# Recognition of Cmr5 by a nanobody

A glutamate on one helix marked the binding site on Cmr5, a CRISPR type III-B protein from an Acidobacteriota bacterium. Its carboxylate lay near a loop offering both greasy side chains and exposed backbone.

Target sequence: MTSLTLAHRRDIDRSKESLVKAAETLLTEAQVTEIPAKEFGHSQLRNLIAVALETESPAVVLNFIRYQMGRAGRNKGWANVAVGSDKKLGDRFIEEIEKGEVARSLAALPSLSGDAMLRQLAQIELIRHFLGFASRYMKYLDLKRPPRDRGTEEGDRS

Starting nanobody: QVQLQESGGGLVQAGGSLRLSCTASGRTSRLSVMGWFRQAPGKDREFVAAISRSGGSTDNAGSVKGRFTISRDNAKNTVYLQMNSLKPEDTAVYYCAAARMYRGRAEDDFDYWGQGTQVTVSS

Modelled complex:
């Protein structure tokens, strides 16, 4: 039965400051407050976190993000491009997981050397923390959204 | 429905300046970006500039960077294009454009269009 030890969890805990900074930077640079709230907000991050909590596989989390980026209709905010950028919101999350701060935090865990299954478990744990920090910051950023996004002047297509 | 109305076009000498305006009406609360394209005779419509809903971020085509400034007044639902140091090559019909989601700089990335305003820069 493969599981993370207290030593692994202690090493993961040391990564949390950099993961917080990366999550907040991601959302700020993606200009998420410019995206209409019904297209992207705290609820979309909560859905992603639910996926991450129900799997030990990072690939399942990445698959869900890619699915969200490719779907038509509502919740298209995962495909939004920040003004002045060429990068989609979903790709920013994928990059943080595959090449960015999550990947760097994983590589810095010396207690996992040579154990592929422990690395996968550590990776999903780091992803869960990163997404949790992003979700909390998104809730804070909701205060900065235009009042119209909170439903007072929204036209809709129910 | 979103309607866009441009104004401010006209004739100006090379080296001069002109300010275009675009006022949005209708269901504007869903727009995430507004911007400007231009089309010279015999050429494809090309991206000029875009501005985010809050006005906090802008994007400019390389050919106009440093000369054109996009801005907005959210109280008036109006976007401006300040065009300085104008050149004969800037002669075109200028179109206001808007989108519910910003996907990029291509014509097909924008959902709503104005009728256009002529800008002519004489040598």
């Amino acid at each position: 039965m493969t599981s993370l030890t207290l030593a692994h969890r202690r090493d993961i805990d040391r990564s949390k400051e950099s993961l917080v900074k990366a999550a907040e930077t991601l959302l700020t640079e993606a200009q998420v407050t410019e995206i209409p709230a019904k297209e992207f907000g705290h609820s979309q991050l909560r859905n992603l976190i639910a996926v991450a909590l129900e799997t030990e596989s990072p690939a399942v989390v990445l698959n869900f993000i890619r699915y969200q980026m490719g779907r038509a209709g509502r919740n298209k905010g995962w495909a939004n491009v920040a003004v002045g950028s060429d990068k989609k919101l979903g790709d920013r999350f994928i990059e943080e997981i595959e090449k960015g701060e999550v990947a760097r935090s994983l590589a810095a865990l010396p207690s996992l050397s040579g154990d592929a299954m422990l690395r996968q478990l550590a990776q999903i744990e780091l992803i869960r923390h990163f997404l949790g920090f992003a979700s909390r910051y998104m809730k804070y950023l909701d205060l900065k959204r235009p009042p119209r996004d909170r439903g007072t002047e929204e036209g809709d297509r129910s | 429905q979103v309607q866009l109305q441009e104004s401010g076009g006209g004739l100006v000498q090379a080296g001069g300046s002109l300010r275009l305006s675009c006022t949005a009406s209708g269901r504007t609360s869903r727009l995430s970006v507004m911007g400007w394209f231009r089309q010279a005779p015999g050429k494809d419509r090309e991206f000029v500039a875009a501005i985010s809903r809050s006005g906090g971020s802008t994007d400019n085509a390389g050919s106009v960077k440093g000369r054109f400034t996009i801005s907005r007044d959210n109280a008036k639902n109006t976007v401006y294009l300040q065009m300085n140091s104008l050149k004969p090559e800037d002669t075109a019909v200028y179109y206001c454009a808007a989108a519910r989601m910003y996907r990029g700089r291509a014509e097909d990335d924008f959902d709503y269009w104005g009728q256009g305003t002529q800008v002519t820069v004489s040598s």

Numbering runs sequentially along each chain, without an antibody scheme. The nanobody's CDR2 loop met that glutamate, target Glu34, along with target Gln31 and Val83, while CDR3 lay against target residues 76 to 83. All structures and binding effects described here, however plausible, were computed rather than measured.

Each design altered the nanobody that was best so far, called the working design.

## Ser52→Asn + Met101→Leu

Ser52 in CDR2 rested on target Glu34 and Val83, and Met101 in CDR3 on target Lys76, Gly77 and Asn80. Versus the starting nanobody, the pair was predicted to bind better and was carried forward. Both positions kept their contacts, while Asn52 added a hydrogen bond to target Gln31 and Leu101 reached target Glu39. The amide's longer reach or leucine's branched shape could have been responsible.

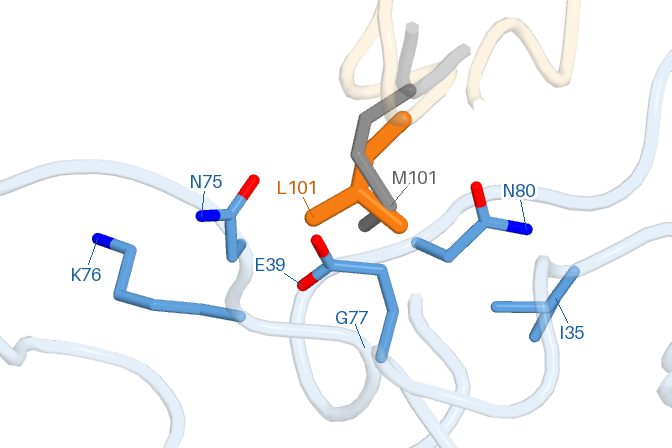
Met101→Leu near target Glu39, Lys76, Gly77 and Asn80, with the old side chain gray, the new one orange and target residues blue. Each close-up shows one of several predicted models, with close polar atoms joined by dashes; the text follows the consensus of the predictions, so the two can differ.

## Arg30→Tyr + Ile51→Tyr

Arg30 in CDR1 sat near the like charge of target Lys38, and Ile51 in CDR2 grazed target Val83. Predicted binding fell sharply after these substitutions. No reliable pose emerged, so contacts could not explain the loss or assign it to either tyrosine.

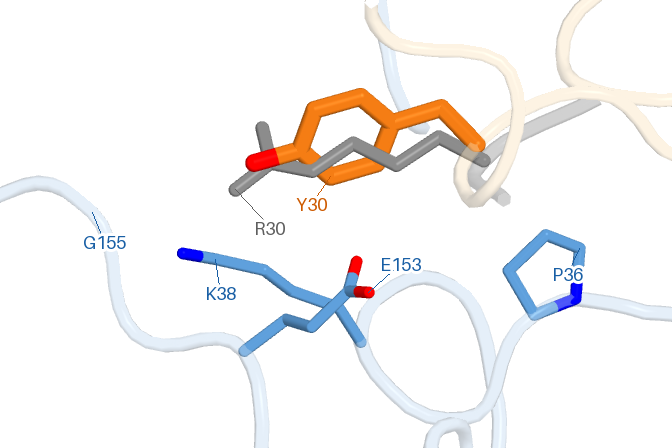
Arg30→Tyr, overlaid on the earlier pose, near target Pro36, Lys38 and Glu153.

## Arg53→Tyr

Arg53 in CDR2 hydrogen-bonded to the backbone of target Thr33 and Glu34 and formed a salt bridge with target Asp149. This design was modelled as binding about as strongly as the working design and was not retained. In a shifted pose, Tyr53 lay on target Pro146 and Arg148 and bonded to the backbone of target Pro147. New CDR1 backbone bonds to target Arg148 may also have offset the lost salt bridge.

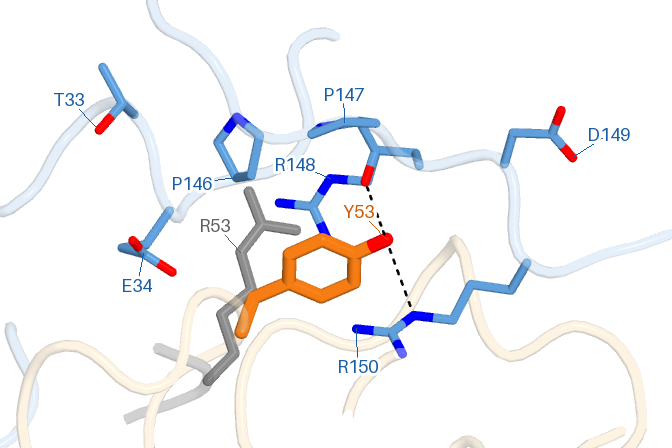
Arg53→Tyr near target Glu34, Pro146, Arg148 and Asp149.

## Ser29→Arg

Ser29 in CDR1 hydrogen-bonded to target Glu153. The computed verdict was neutral, and serine stayed. Arg29 leaned on target Arg148 instead, apparently an even exchange.

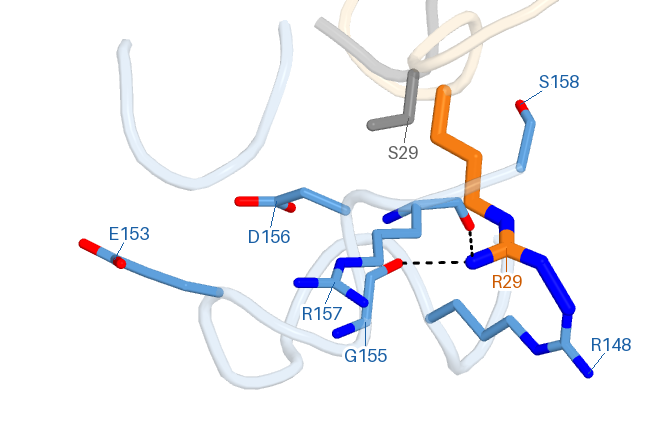
Ser29→Arg near target Arg148 and Glu153.

## Ala50→Asn

Ala50 in CDR2 only brushed target Val83. The model suggested that asparagine hindered recognition. Asn50 made the same faint contact, which left the loss unexplained, although an amide without a partner may have been costly to accommodate.

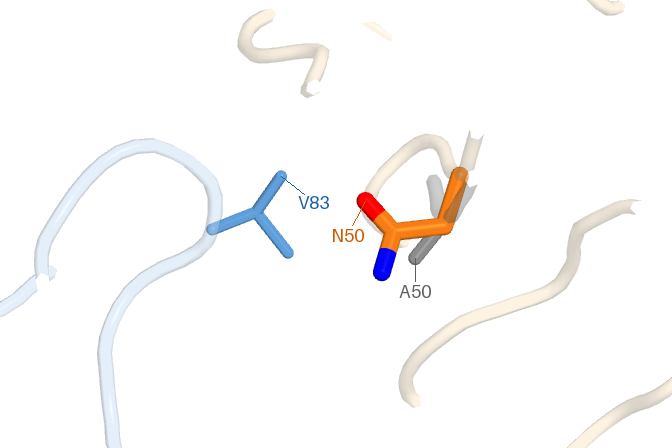
Ala50→Asn beside target Val83.

## Ser32→Tyr + Arg103→Lys

Ser32 in CDR1 barely reached target Glu34, Pro36 and Asn80, and Arg103 in CDR3 skimmed target Ala79 and Val81. Versus the working design, this pair was expected to bind better, and both substitutions were kept.

Tyr32 packed against target Glu34, Asn80 and Val83 and hydrogen-bonded to target Gln31 and the Val83 backbone, while Lys103 remained marginal. Binder Asn52 gained a bond to target Glu34, and binder Asp59 one to the target Gly84 backbone. A ring with a polar tip plausibly suited this mixed surface, though the substitutions were not tested separately.

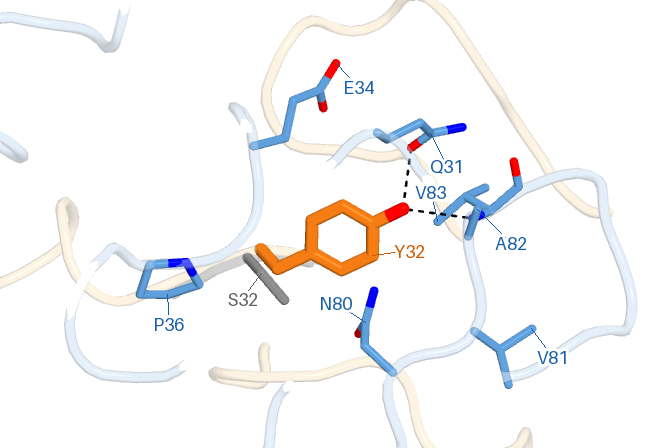
Ser32→Tyr among target Gln31, Glu34, Asn80 and Val83.

## Asp59→Arg + Arg100→Lys

Asp59 in CDR2 bonded to the backbone of target Gly84, and Arg100 in CDR3 formed a salt bridge with target Glu39. Modelled binding was greatly reduced after this pair. Arg59 found a salt bridge with target Asp86, but the Gly84 bond disappeared, Lys100 left Glu39, and binder Asn52 lost its bond to target Glu34. The new charge pairing apparently could not replace those interactions.

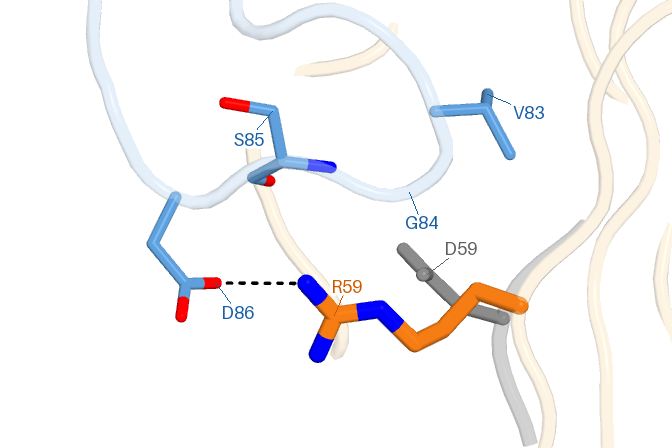
Asp59→Arg near target Gly84, Ser85 and Asp86.

## Leu31→Gln + Arg100→Lys

Binder Leu31 in CDR1 lightly touched target Pro36, while Arg100 paired with target Glu39. This design was predicted to match the working design and was set aside. The pose moved, the new glutamine found no steady partner, Lys100 approached target Lys38, and binder Tyr32 lost contacts. Why this cost nothing was unclear, but it pointed to Arg59 as the likelier liability in the preceding design.

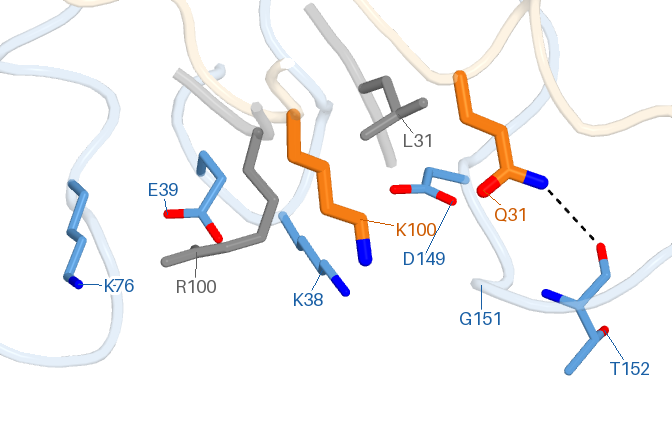
Leu31→Gln + Arg100→Lys near target Lys38, Glu39 and Asp149.

## Thr28→Gly + Ser57→Ile

Thr28 in CDR1 hydrogen-bonded to target Arg148, while Ser57 in CDR2 bonded to target Gln31 and rested on Val83. The computed verdict was strongly unfavorable. The pose shifted, Gly28 merely grazed target Thr152, and Ile57 touched Gln31 and Val83 without bonding. Each substitution removed a hydroxyl, and either loss could have mattered.

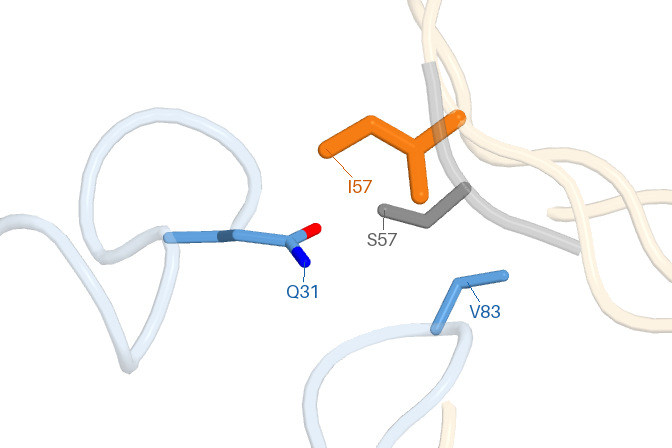
Ser57→Ile beside target Gln31 and Val83.

## Asp59→Asn

Binder Asp59 held its hydrogen bond to the backbone of target Gly84. The model suggested that the amide impaired recognition. Asn59 hardly touched target Val83 and Gly84, and binder Asn52 again lost its bond to target Glu34. A carboxylate accepts hydrogen bonds more strongly than an amide, so the loop backbone probably favored aspartate, consistent with the arginine design.

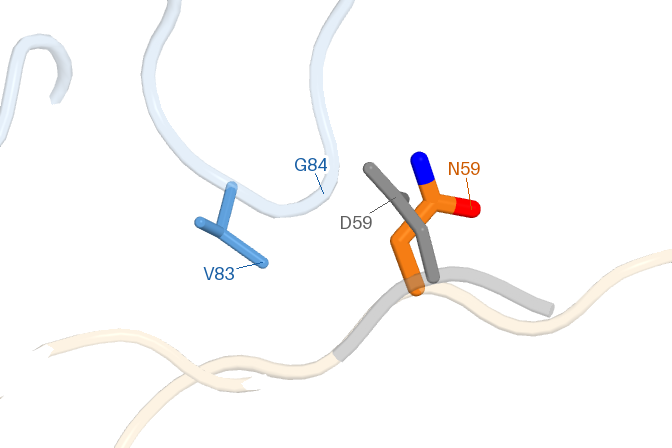
Asp59→Asn beside target Val83 and Gly84.

## Lys103→Leu

Lys103 in CDR3 made only glancing contact with target Val81. Versus the working design, leucine was predicted to bind better and was adopted. Leu103 packed on target Ala79. A nonpolar side chain probably suited this methyl group better than a charged one lacking a partner.

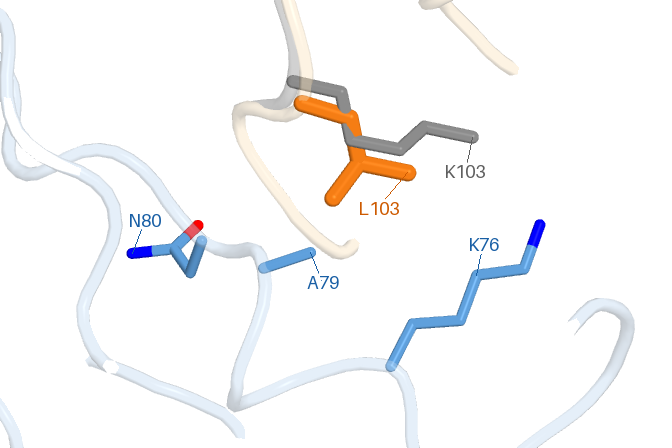
Lys103→Leu near target Lys76, Ala79 and Asn80.

## Ser57→Trp + Tyr102→Gln

Binder Ser57 bonded to target Gln31. Tyr102 in CDR3 covered target Val81 and Val83, while its backbone bonded to target Asn80 and Val81. Predicted binding dropped steeply after these substitutions. Trp57 packed without a hydrogen bond, and Gln102 kept the Val81 backbone pairing but lost the Asn80 bond and the packing on Val81. Added bulk at 57, the missing ring at 102, or both may have spoiled the fit.

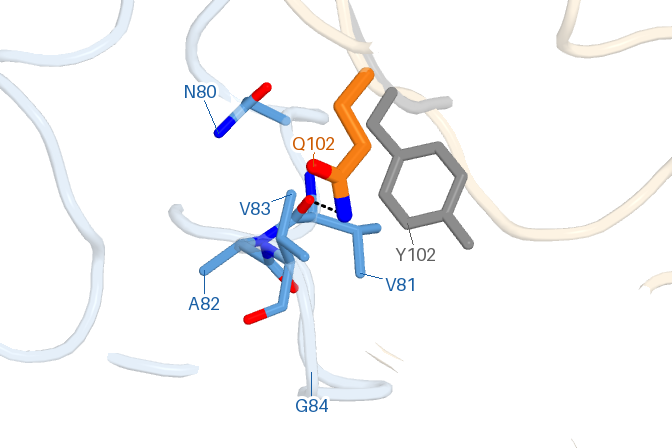
Tyr102→Gln along target Asn80, Val81 and Val83.

## Tyr32→Trp + Ser54→Asn

Binder Tyr32 linked target Gln31 with the Asn80 and Val83 loop, and Ser54 in CDR2 bonded to target Glu34 through backbone and side chain. This design was modelled as binding far more weakly than the working design. Asn54 kept its bonds, but Trp32 lay on target Glu34, Ile35, Pro36 and Asp149 without tyrosine's hydrogen bonds. Binder Asn52 and Arg53 also lost contacts with Glu34. The larger ring was the likelier cause, though it was not isolated.

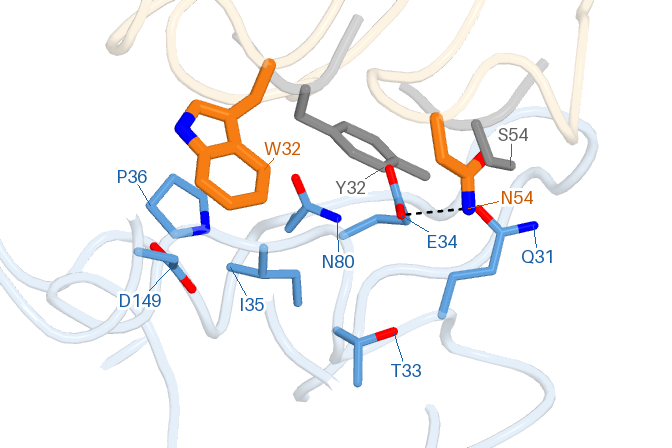
Tyr32→Trp + Ser54→Asn around target Glu34, Ile35, Pro36 and Asp149.

## Ser29→Gly + Tyr32→Gln

Binder Ser29 now only skimmed target Asp149, whereas Tyr32 engaged target Gln31, Glu34, Asn80 and Val83. The computed verdict was unfavorable. Gly29 had no lasting contact. Gln32 touched Glu34 and bonded to Asn80 but missed Gln31 and Val83, suggesting that polarity alone could not replace the ring.

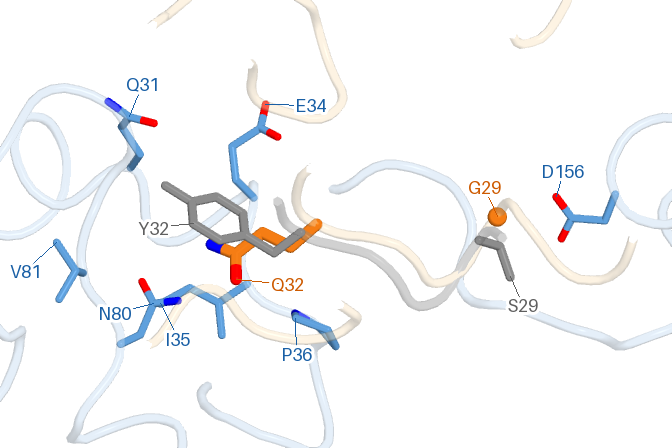
Ser29→Gly + Tyr32→Gln near target Gln31, Glu34 and Asn80.

## Ser29→Thr

Binder Ser29 lay at the rim, just touching target Asp149. The model suggested that threonine left recognition essentially unchanged, and it was not kept. Thr29 had no steady partner, so its extra methyl probably had nothing to cover.

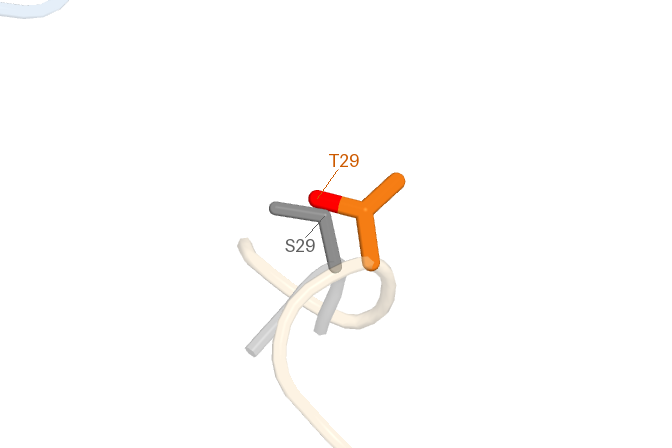
Ser29→Thr, with no target residue close enough to draw.

## Tyr32→Pro

Binder Tyr32 spanned the site from target Gln31 to Val83. Versus the working design, proline was expected to bind worse. Pro32 touched only target Pro36, and binder Asn52, Arg53 and Asp59 each lost a hydrogen bond. This lone substitution suggested that tyrosine both gripped the target and steadied CDR2, although proline may also have strained the backbone.

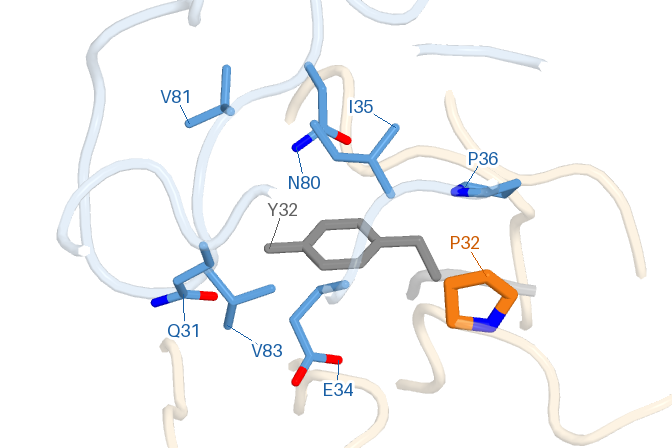
Tyr32→Pro near target Gln31, Glu34, Pro36 and Val83.

## Ser57→Val + Tyr102→Leu

Binder Ser57 bonded to target Gln31, and Tyr102 lay along target Asn80, Val81 and Val83. Modelled binding was much reduced after this pair. Val57 could not make serine's hydrogen bond, and Leu102 lost the same contacts as glutamine had. Hydrophobicity alone seemed insufficient, though neither position could be blamed individually.

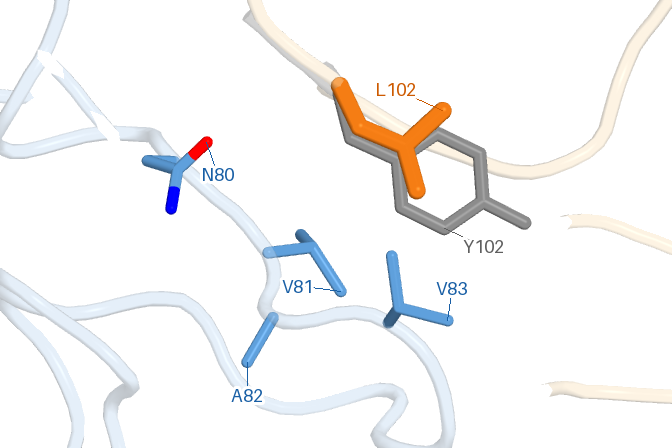
Tyr102→Leu along target Asn80, Val81 and Val83.

## Ser29→Gln

Binder Ser29 had only its faint contact with target Asp149. This design was predicted to bind about as strongly as the working design, which stood. Gln29 just brushed target Arg148, again suggesting a tolerant position.

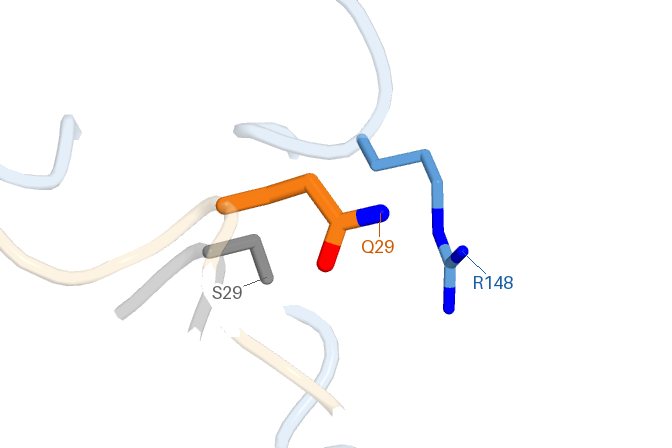
Ser29→Gln near target Arg148.

## The resulting nanobody

The best design overall carried Ser32→Tyr + Ser52→Asn + Met101→Leu + Arg103→Leu. It was predicted to bind far better than the starting nanobody, with a confidently modelled interface.

Final sequence: QVQLQESGGGLVQAGGSLRLSCTASGRTSRLYVMGWFRQAPGKDREFVAAINRSGGSTDNAGSVKGRFTISRDNAKNTVYLQMNSLKPEDTAVYYCAAARLYLGRAEDDFDYWGQGTQVTVSS

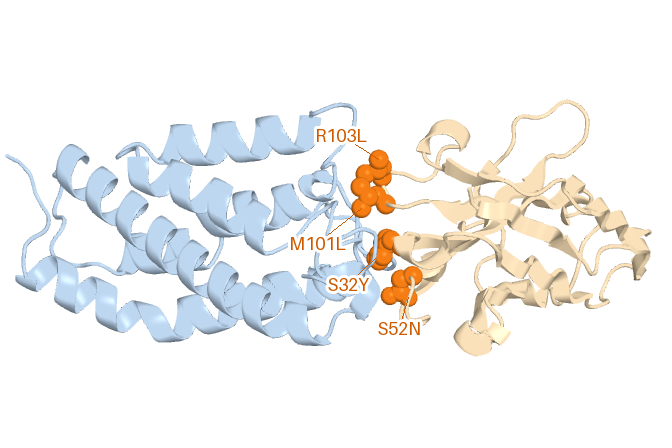
The final complex, with the target pale blue, the binder pale orange and side chains differing from the start as orange spheres.

## What Cmr5 asked of a binder

The predictions favored a network of hydrogen bonds around target Gln31 and Glu34, joined to close packing on target Val83. Binder Tyr32 served both needs with its ring and hydroxyl. CDR2 completed the network through compact polar residues, Asn52, Ser54 and Ser57, while Asp59 accepted a bond from the target Gly84 backbone.

In CDR3, the favored arrangement placed Tyr102 along target Val81 and Val83, with leucines at 101 and 103 against the stretch from target Lys76 to Asn80. Salt bridges from binder Arg53 and Arg100 appeared replaceable, and position 29 tolerated arginine, threonine and glutamine without gain.

The predictions argued against replacing binder Tyr32 or Asp59, or putting asparagine at 50. Designs with hydrophobic residues at 57, without the ring at 102, or with tyrosines at 30 and 51 fared particularly poorly, although those substitutions were only tested in pairs.